Engineer: The target is large ribosomal subunit protein uL22 from Spirochaetota: MEAKKGYKAFAKNLPMSPFKIRPIADNIRRKPYSEAIAILENLPNKGAKFLKKVIQSAAANALNQNNMLDEDSLYIKELMVDGGPIQKRMWPRSRGRADRLLKRSSHISVVVEEIGAGE

The starting nanobody, numbered sequentially along its chain, is: QVQLQESGGGLVQAGGSLRLSCVASGRDLSELLNVWFRQAPGKERKFVAAIWNSWIRYAESVKGRFTISRDNAKNTVHLQMNSLKPEDTAVYYCHSFDLDTSEQYWGKGTQVTVSS

This is the structural model for those sequences.
């Protein structure tokens, strides 16, 4: 039987620049799941909260697919923070408000994997 | 070339204790995630315990009975197994994982048999 490579989760169109999220992601990539969560819980910023939620979703997906899985046997195999759409202008049919903001967005994708999987 | 060698397995009666050791050569275990897995006959390999820096975790089925530790001077990871039960019967594998490079190292396993 082929081993499952990993368990995934995604968050799209998060209202935060990828430049603010990536340094946090770099600090937790490739770490054991529970250590990554502990690191994020000690950070008082919005980017850490977004990362925590996506990583927890991946772990929940793992438990849903394999209820015998031990959560402490997971690590962050992949963690990607990509740029999403940038809002540069308002369309003319807006309600006449001239509230124009440059809004960067982010996509977060994560793969958690069981330690020792595949071999 | 990195090699892991388990020892300390054997036959023990329920309620007894065993101490497993995993000695490494070719790499410093203090730089790695060190894990004990076990595999019972006809079952999938399961996580038992892990140690990485100050991070230590146990499977729920062994909490309070097993203790993982590392002796850096001897490049050895130990698993102290107390209050053994027949369901602990398995081949126990030492596993080391480089979290930065994804390199994996496995020992050949040591048999633990707990009789009732």

Analyst: Every structure and binding outcome here is computed rather than measured.

Engineer: Does L99M leave binding intact?

Analyst: No, it is predicted to impair binding. Leu99 in CDR3 packs against the target's Arg30, Pro32 and Tyr75, and its backbone hydrogen-bonds to Arg30. The mutant has no reliable pose, so leucine's branched shape may fit better than flexible methionine.

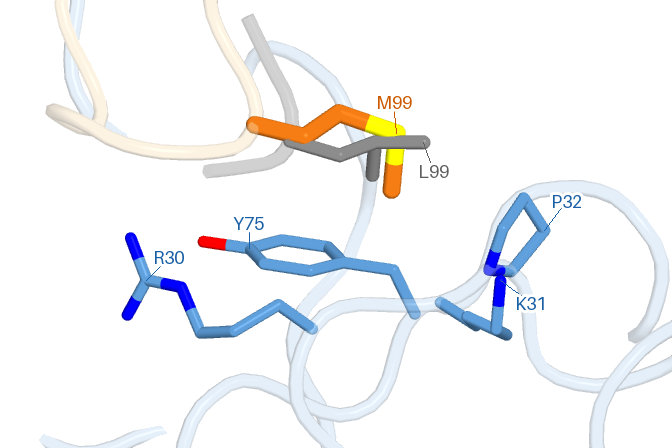
L99M near target Arg30, Lys31, Pro32 and Tyr75, with the old side chain gray, the new orange and target residues blue. Dashes in these pictures mark polar contacts in a single prediction; the text follows the consensus of the predictions, so the two can differ.

Engineer: Is the R57D/H95R mutant worse than the baseline?

Analyst: Yes, it is predicted to be worse. Arg57 in CDR2 forms a salt bridge with the target's Asp72 and a hydrogen bond with Ser34, while His95 in CDR3 rests on target Gly116. The docking becomes uncertain. An acid facing Asp72 could repel it, but either substitution may be responsible.

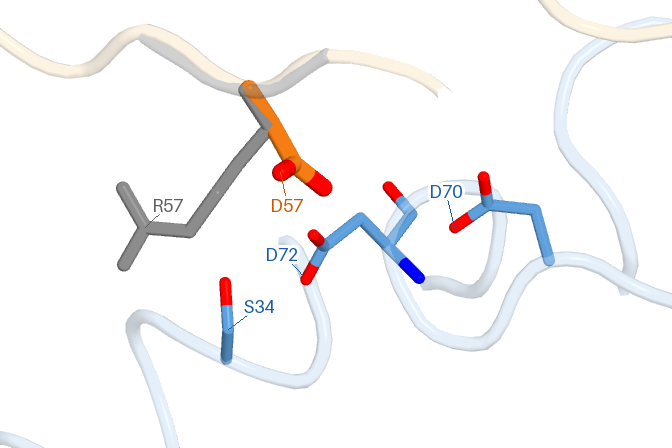
R57D laid onto the earlier pose, near target Ser34, Asp70 and Asp72.

Engineer: Tell me whether S102D makes binding better or worse.

Analyst: Worse, by prediction. Ser102 in CDR3 hydrogen-bonds to the target's Arg30. Aspartate could in principle pair with that arginine, yet no clear pose emerges; perhaps its short side chain places the charge poorly.

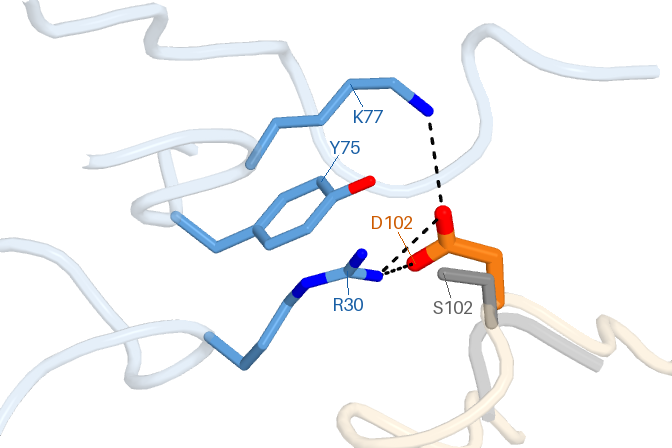
S102D near target Arg30, Tyr75 and Lys77.

Engineer: Does binding survive W52M?

Analyst: It is expected to weaken. Trp52 in CDR2 lies against the target's Lys31, Pro32 and Glu35. The mutant cannot be placed confidently, which suggests methionine is a poor replacement for that broad ring.

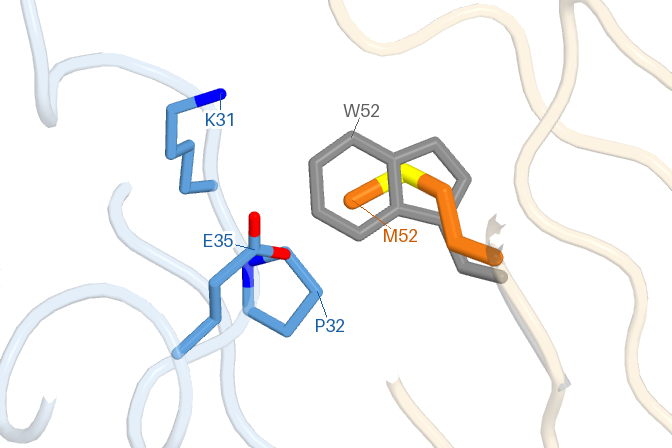
W52M near target Lys31, Pro32 and Glu35.

Engineer: Is A59T worse than the baseline?

Analyst: No, it is predicted to be better and becomes the baseline. Ala59 in CDR2 only grazes Asp70 in a target loop. Threonine adds a hydroxyl and hydrogen-bonds to that acid, the likely source of the gain.

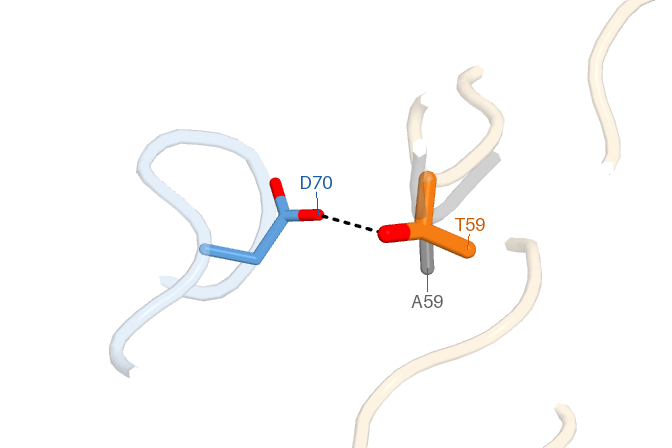
A59T near target Asp70.

Engineer: Is binding better or worse with R57H/T59D?

Analyst: Much worse, as modelled, with no dependable pose. Histidine is shorter than Arg57 and mostly neutral, so it is ill suited to target Asp72. Aspartate replaces Thr59's hydrogen-bond donor with a like charge beside target Asp70. Both could contribute.

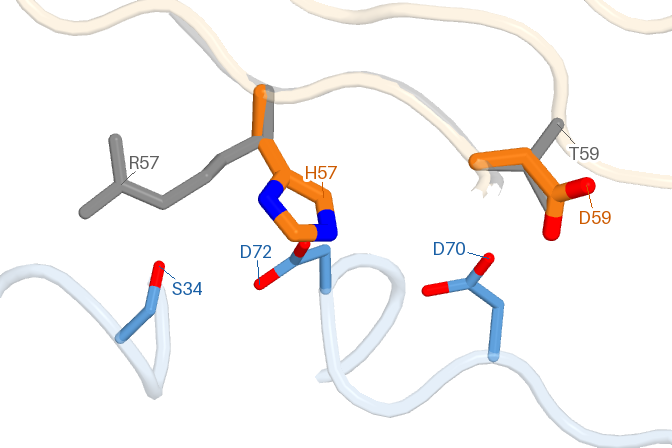
R57H/T59D laid onto the earlier pose, near target Ser34, Asp70 and Asp72.

Engineer: Does L33I leave binding intact?

Analyst: Yes, and predicted binding improves, so it joins A59T in the baseline. Leu33 in CDR1 packs on the target's Ile115, whereas isoleucine only brushes Ile115 and Pro32. Its own contacts don't explain the gain, though the binder's Gln104 now packs on target Glu119, hinting at an indirect effect.

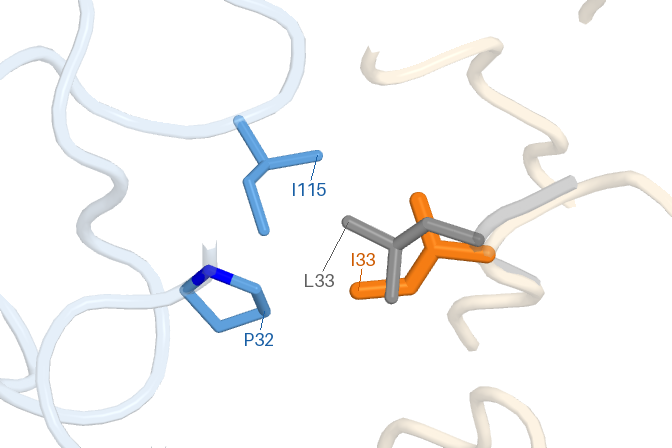
L33I near target Pro32 and Ile115.

Engineer: Is T101G/S102R worse than that baseline?

Analyst: Yes, far worse in the prediction, and its placement is unresolved. In CDR3, Thr101 skims the target's Arg30 and Ser102 hydrogen-bonds to it. A second arginine may repel Arg30, and glycine may loosen the loop; the effects cannot be separated.

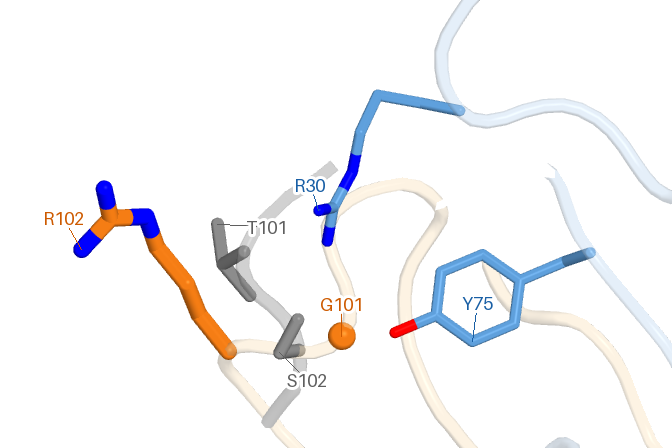
T101G/S102R laid onto the earlier pose, near target Arg30 and Tyr75.

Engineer: Tell me whether R57T helps or hurts.

Analyst: It is predicted to hurt badly. No convincing pose remains. Threonine is short and uncharged, so it cannot reproduce Arg57's salt bridge to target Asp72 and may not reach Ser34 either.

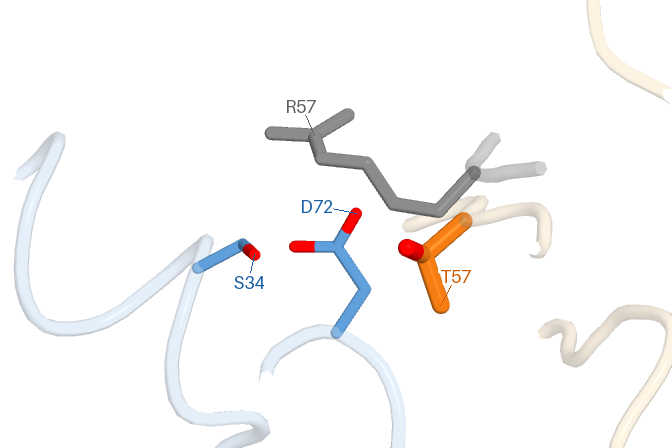
R57T near target Ser34 and Asp72.

Engineer: Does Q104H preserve binding?

Analyst: No, computed binding drops sharply. Gln104 in CDR3 hydrogen-bonds to the backbone of target Ala117 and packs on Glu119. The mutant's docking is unclear; a rigid ring may be unable to match the reach of glutamine's flexible amide.

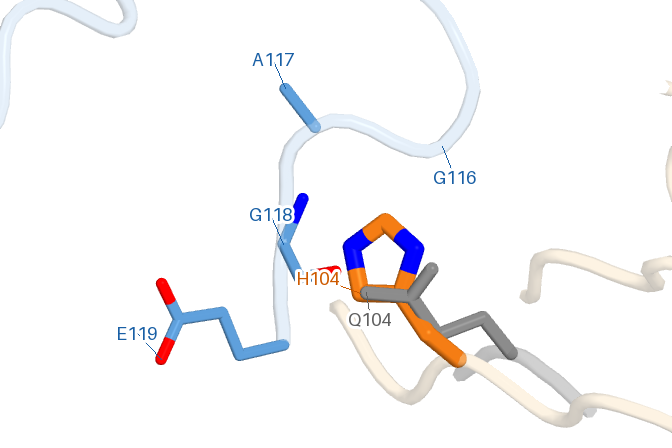
Q104H near target Gly116, Ala117, Gly118 and Glu119.

Engineer: Is the W55I mutant a worse binder?

Analyst: Yes, it is expected to be much worse. Trp55 in CDR2 covers the target's Pro32 and Glu35 and hydrogen-bonds to Ser34. Isoleucine has neither a flat ring nor a side-chain donor, which may be why it yields no trustworthy pose.

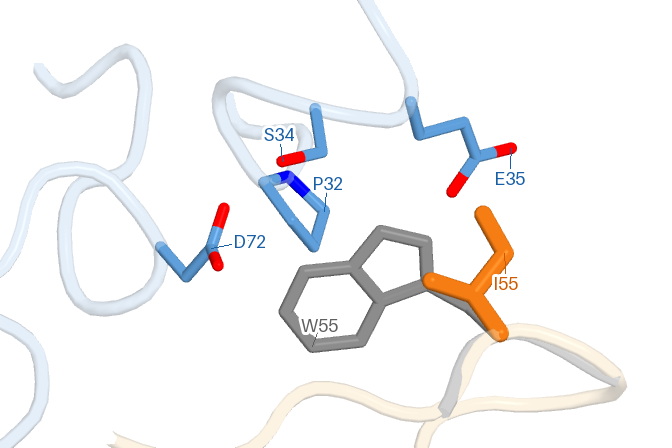
W55I near target Pro32, Ser34, Glu35 and Asp72.

Engineer: Better or worse with W52Y?

Analyst: Worse, as modelled. Tyrosine keeps the packing on target Pro32 but loses tryptophan's contacts with Lys31 and Glu35. Together with the methionine result, this suggests the position needs tryptophan's full surface.

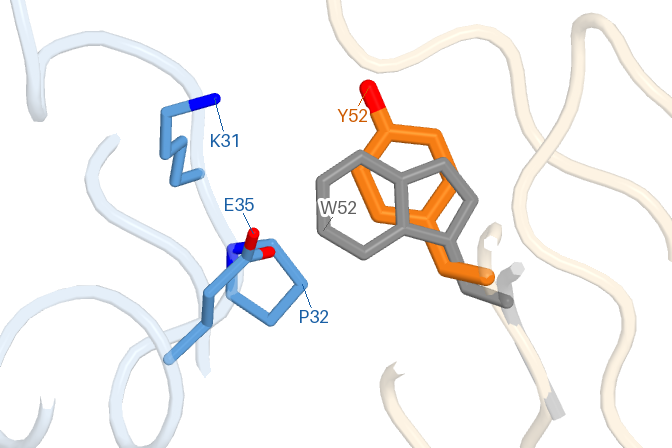
W52Y near target Lys31, Pro32 and Glu35.

Engineer: Does R57Q/F97L leave binding intact?

Analyst: No, the predicted loss is large, and the pose is uncertain. Glutamine removes the charge that Arg57 offers target Asp72. Leucine removes the ring of Phe97 in CDR3, which packs on target Tyr75 and Ile115. This mutant alone cannot apportion the loss.

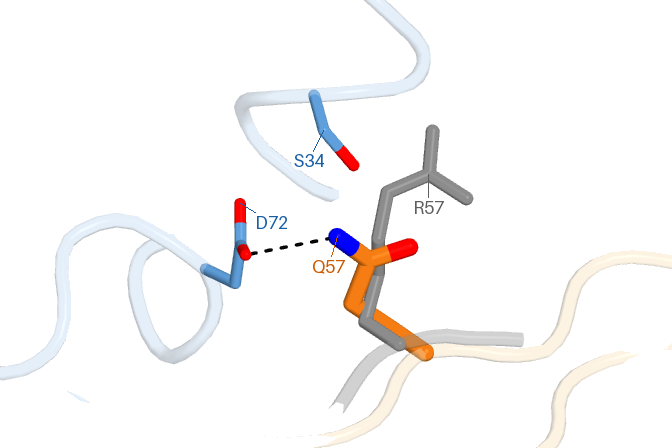
R57Q near target Ser34 and Asp72.

Engineer: Is Y58H/D100Q worse than the baseline?

Analyst: No, it is predicted to be better, and both substitutions carry forward. Before and after, position 58 in CDR2 has only glancing contact with target Asp72, as does position 100 in CDR3 with target Arg30. The contacts don't explain the gain, and neither substitution can be credited alone.

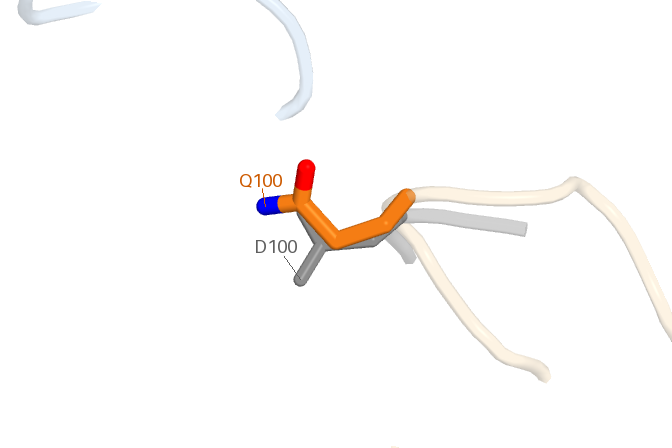
D100Q, with no target residue close enough to be drawn.

Engineer: Tell me whether V35S makes binding better or worse.

Analyst: Neither; predicted binding looks about equal, so the baseline keeps valine. Both side chains at this CDR1 position hardly reach target Ile115. The binder's Phe37 and His95 gain packing on Ile115, and His95 hydrogen-bonds to its backbone but leaves target Gly116, apparently an even trade.

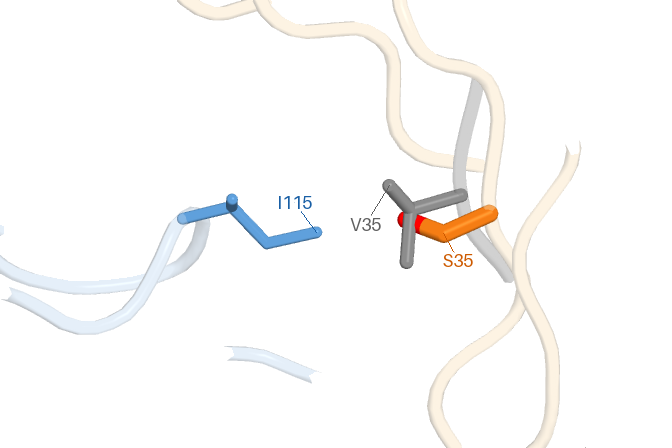
V35S near target Ile115.

Engineer: Does R57Q alone leave binding intact?

Analyst: No, it is predicted to impair binding severely. Glutamine retains the hydrogen bond to target Ser34 and the packing on Asp72, but the salt bridge disappears. That points to arginine's positive charge as the key feature, consistent with every replacement tried here.

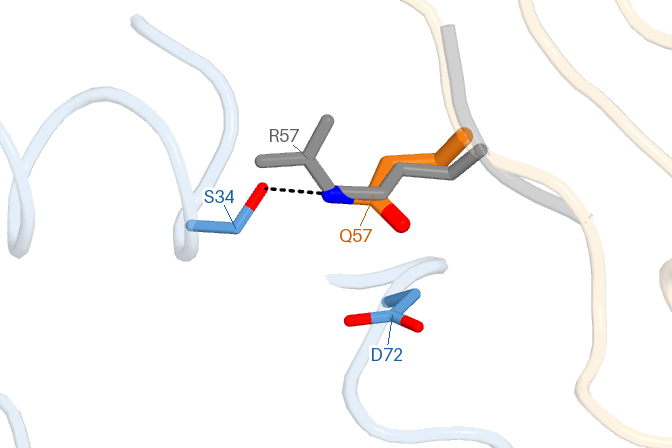
R57Q near target Ser34 and Asp72.

Engineer: Is L99G worse than the baseline?

Analyst: Yes, far worse by prediction, with no settled pose. Glycine removes the side chain that packs on target Pro32 and Tyr75, and its flexibility may disturb the backbone hydrogen bond to Arg30. As with methionine, leucine's shape seems to matter.

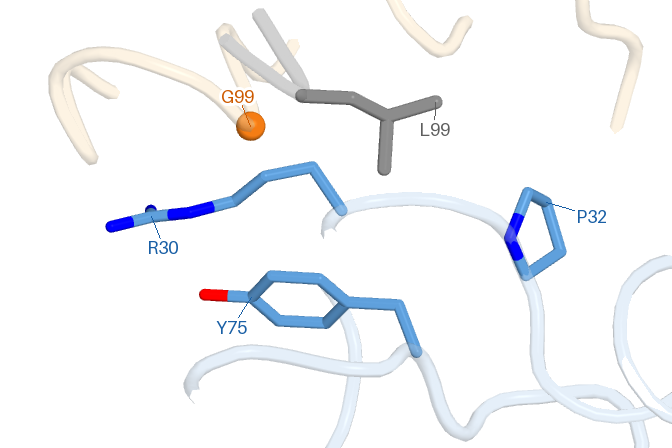
L99G near target Arg30, Pro32 and Tyr75.

Engineer: Is binding better or worse with F97I/S102D?

Analyst: Much worse, as computed, and the docking is doubtful. Isoleucine lacks Phe97's ring for packing on target Tyr75 and Ile115, while aspartate replaces the serine that bonds to target Arg30. S102D was unfavorable alone on an earlier baseline, so isoleucine's share is unknown.

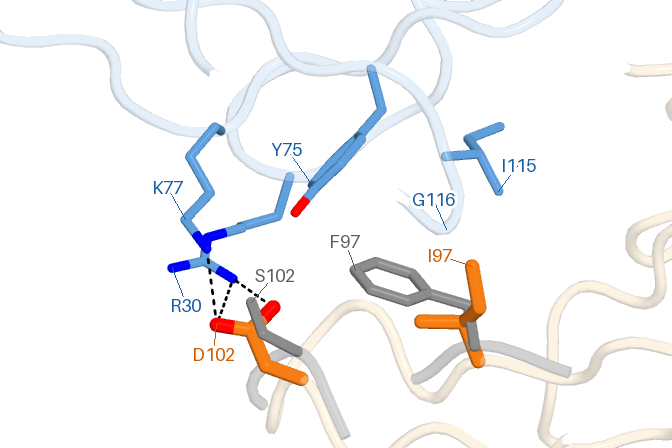
F97I/S102D near target Arg30, Tyr75, Lys77, Ile115 and Gly116.

Engineer: Does S102E leave binding intact?

Analyst: Yes, predicted binding is essentially untouched, and the baseline keeps serine. In place of serine's hydrogen bond, glutamate forms salt bridges with target Arg30 and Lys77, packs on Lys77 and hydrogen-bonds to Tyr75. Its extra length may explain why it fits where aspartate does not, but its charge also approaches target Glu113, possibly cancelling the benefit.

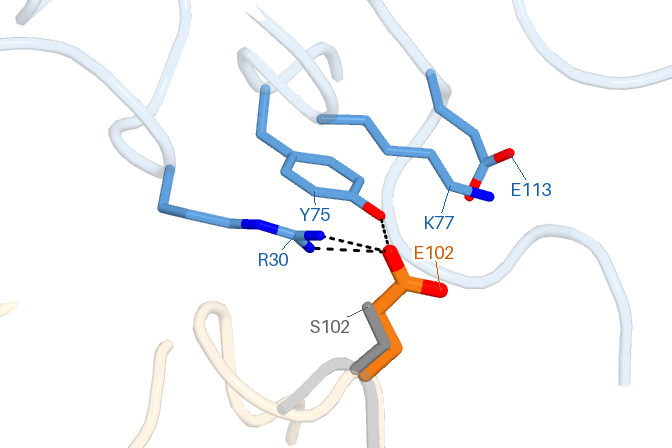
S102E near target Arg30, Tyr75, Lys77 and Glu113.

Engineer: Which design is best overall?

Analyst: The one carrying L33I/Y58H/A59T/D100Q, which has a confidently modelled interface and is predicted to bind far better than the start: QVQLQESGGGLVQAGGSLRLSCVASGRDLSELINVWFRQAPGKERKFVAAIWNSWIRHTESVKGRFTISRDNAKNTVHLQMNSLKPEDTAVYYCHSFDLQTSEQYWGKGTQVTVSS

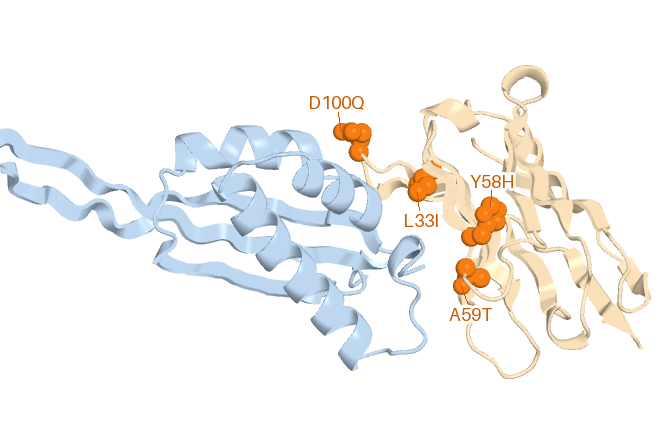
The final complex, with the target pale blue, the binder pale orange and side chains that differ from the start as orange spheres.

Engineer: What does this target want from a binder?

Analyst: In CDR2, the predictions favor a long positive side chain, Arg57, against target Asp72, and a hydroxyl donor, Thr59, beside target Asp70. They also favor Trp52 and Trp55 as broad rings around target Pro32.

In CDR3, they favor branched Leu99 against target Pro32 and Tyr75, Gln104's amide at the backbone of target Ala117, and serine or glutamate at 102 facing target Arg30. Phe97 on target Tyr75 and Ile115 looks worth keeping, though it is never changed alone. The gains from Ile33 and the His58/Gln100 pair show that peripheral positions can matter too.

They disfavor removing the charge at 57, shrinking either tryptophan, methionine or glycine at 99, aspartate at 102 and histidine at 104. Placing like charges beside target Asp70, Asp72 or Arg30 also looks risky, although that evidence comes mainly from double mutants.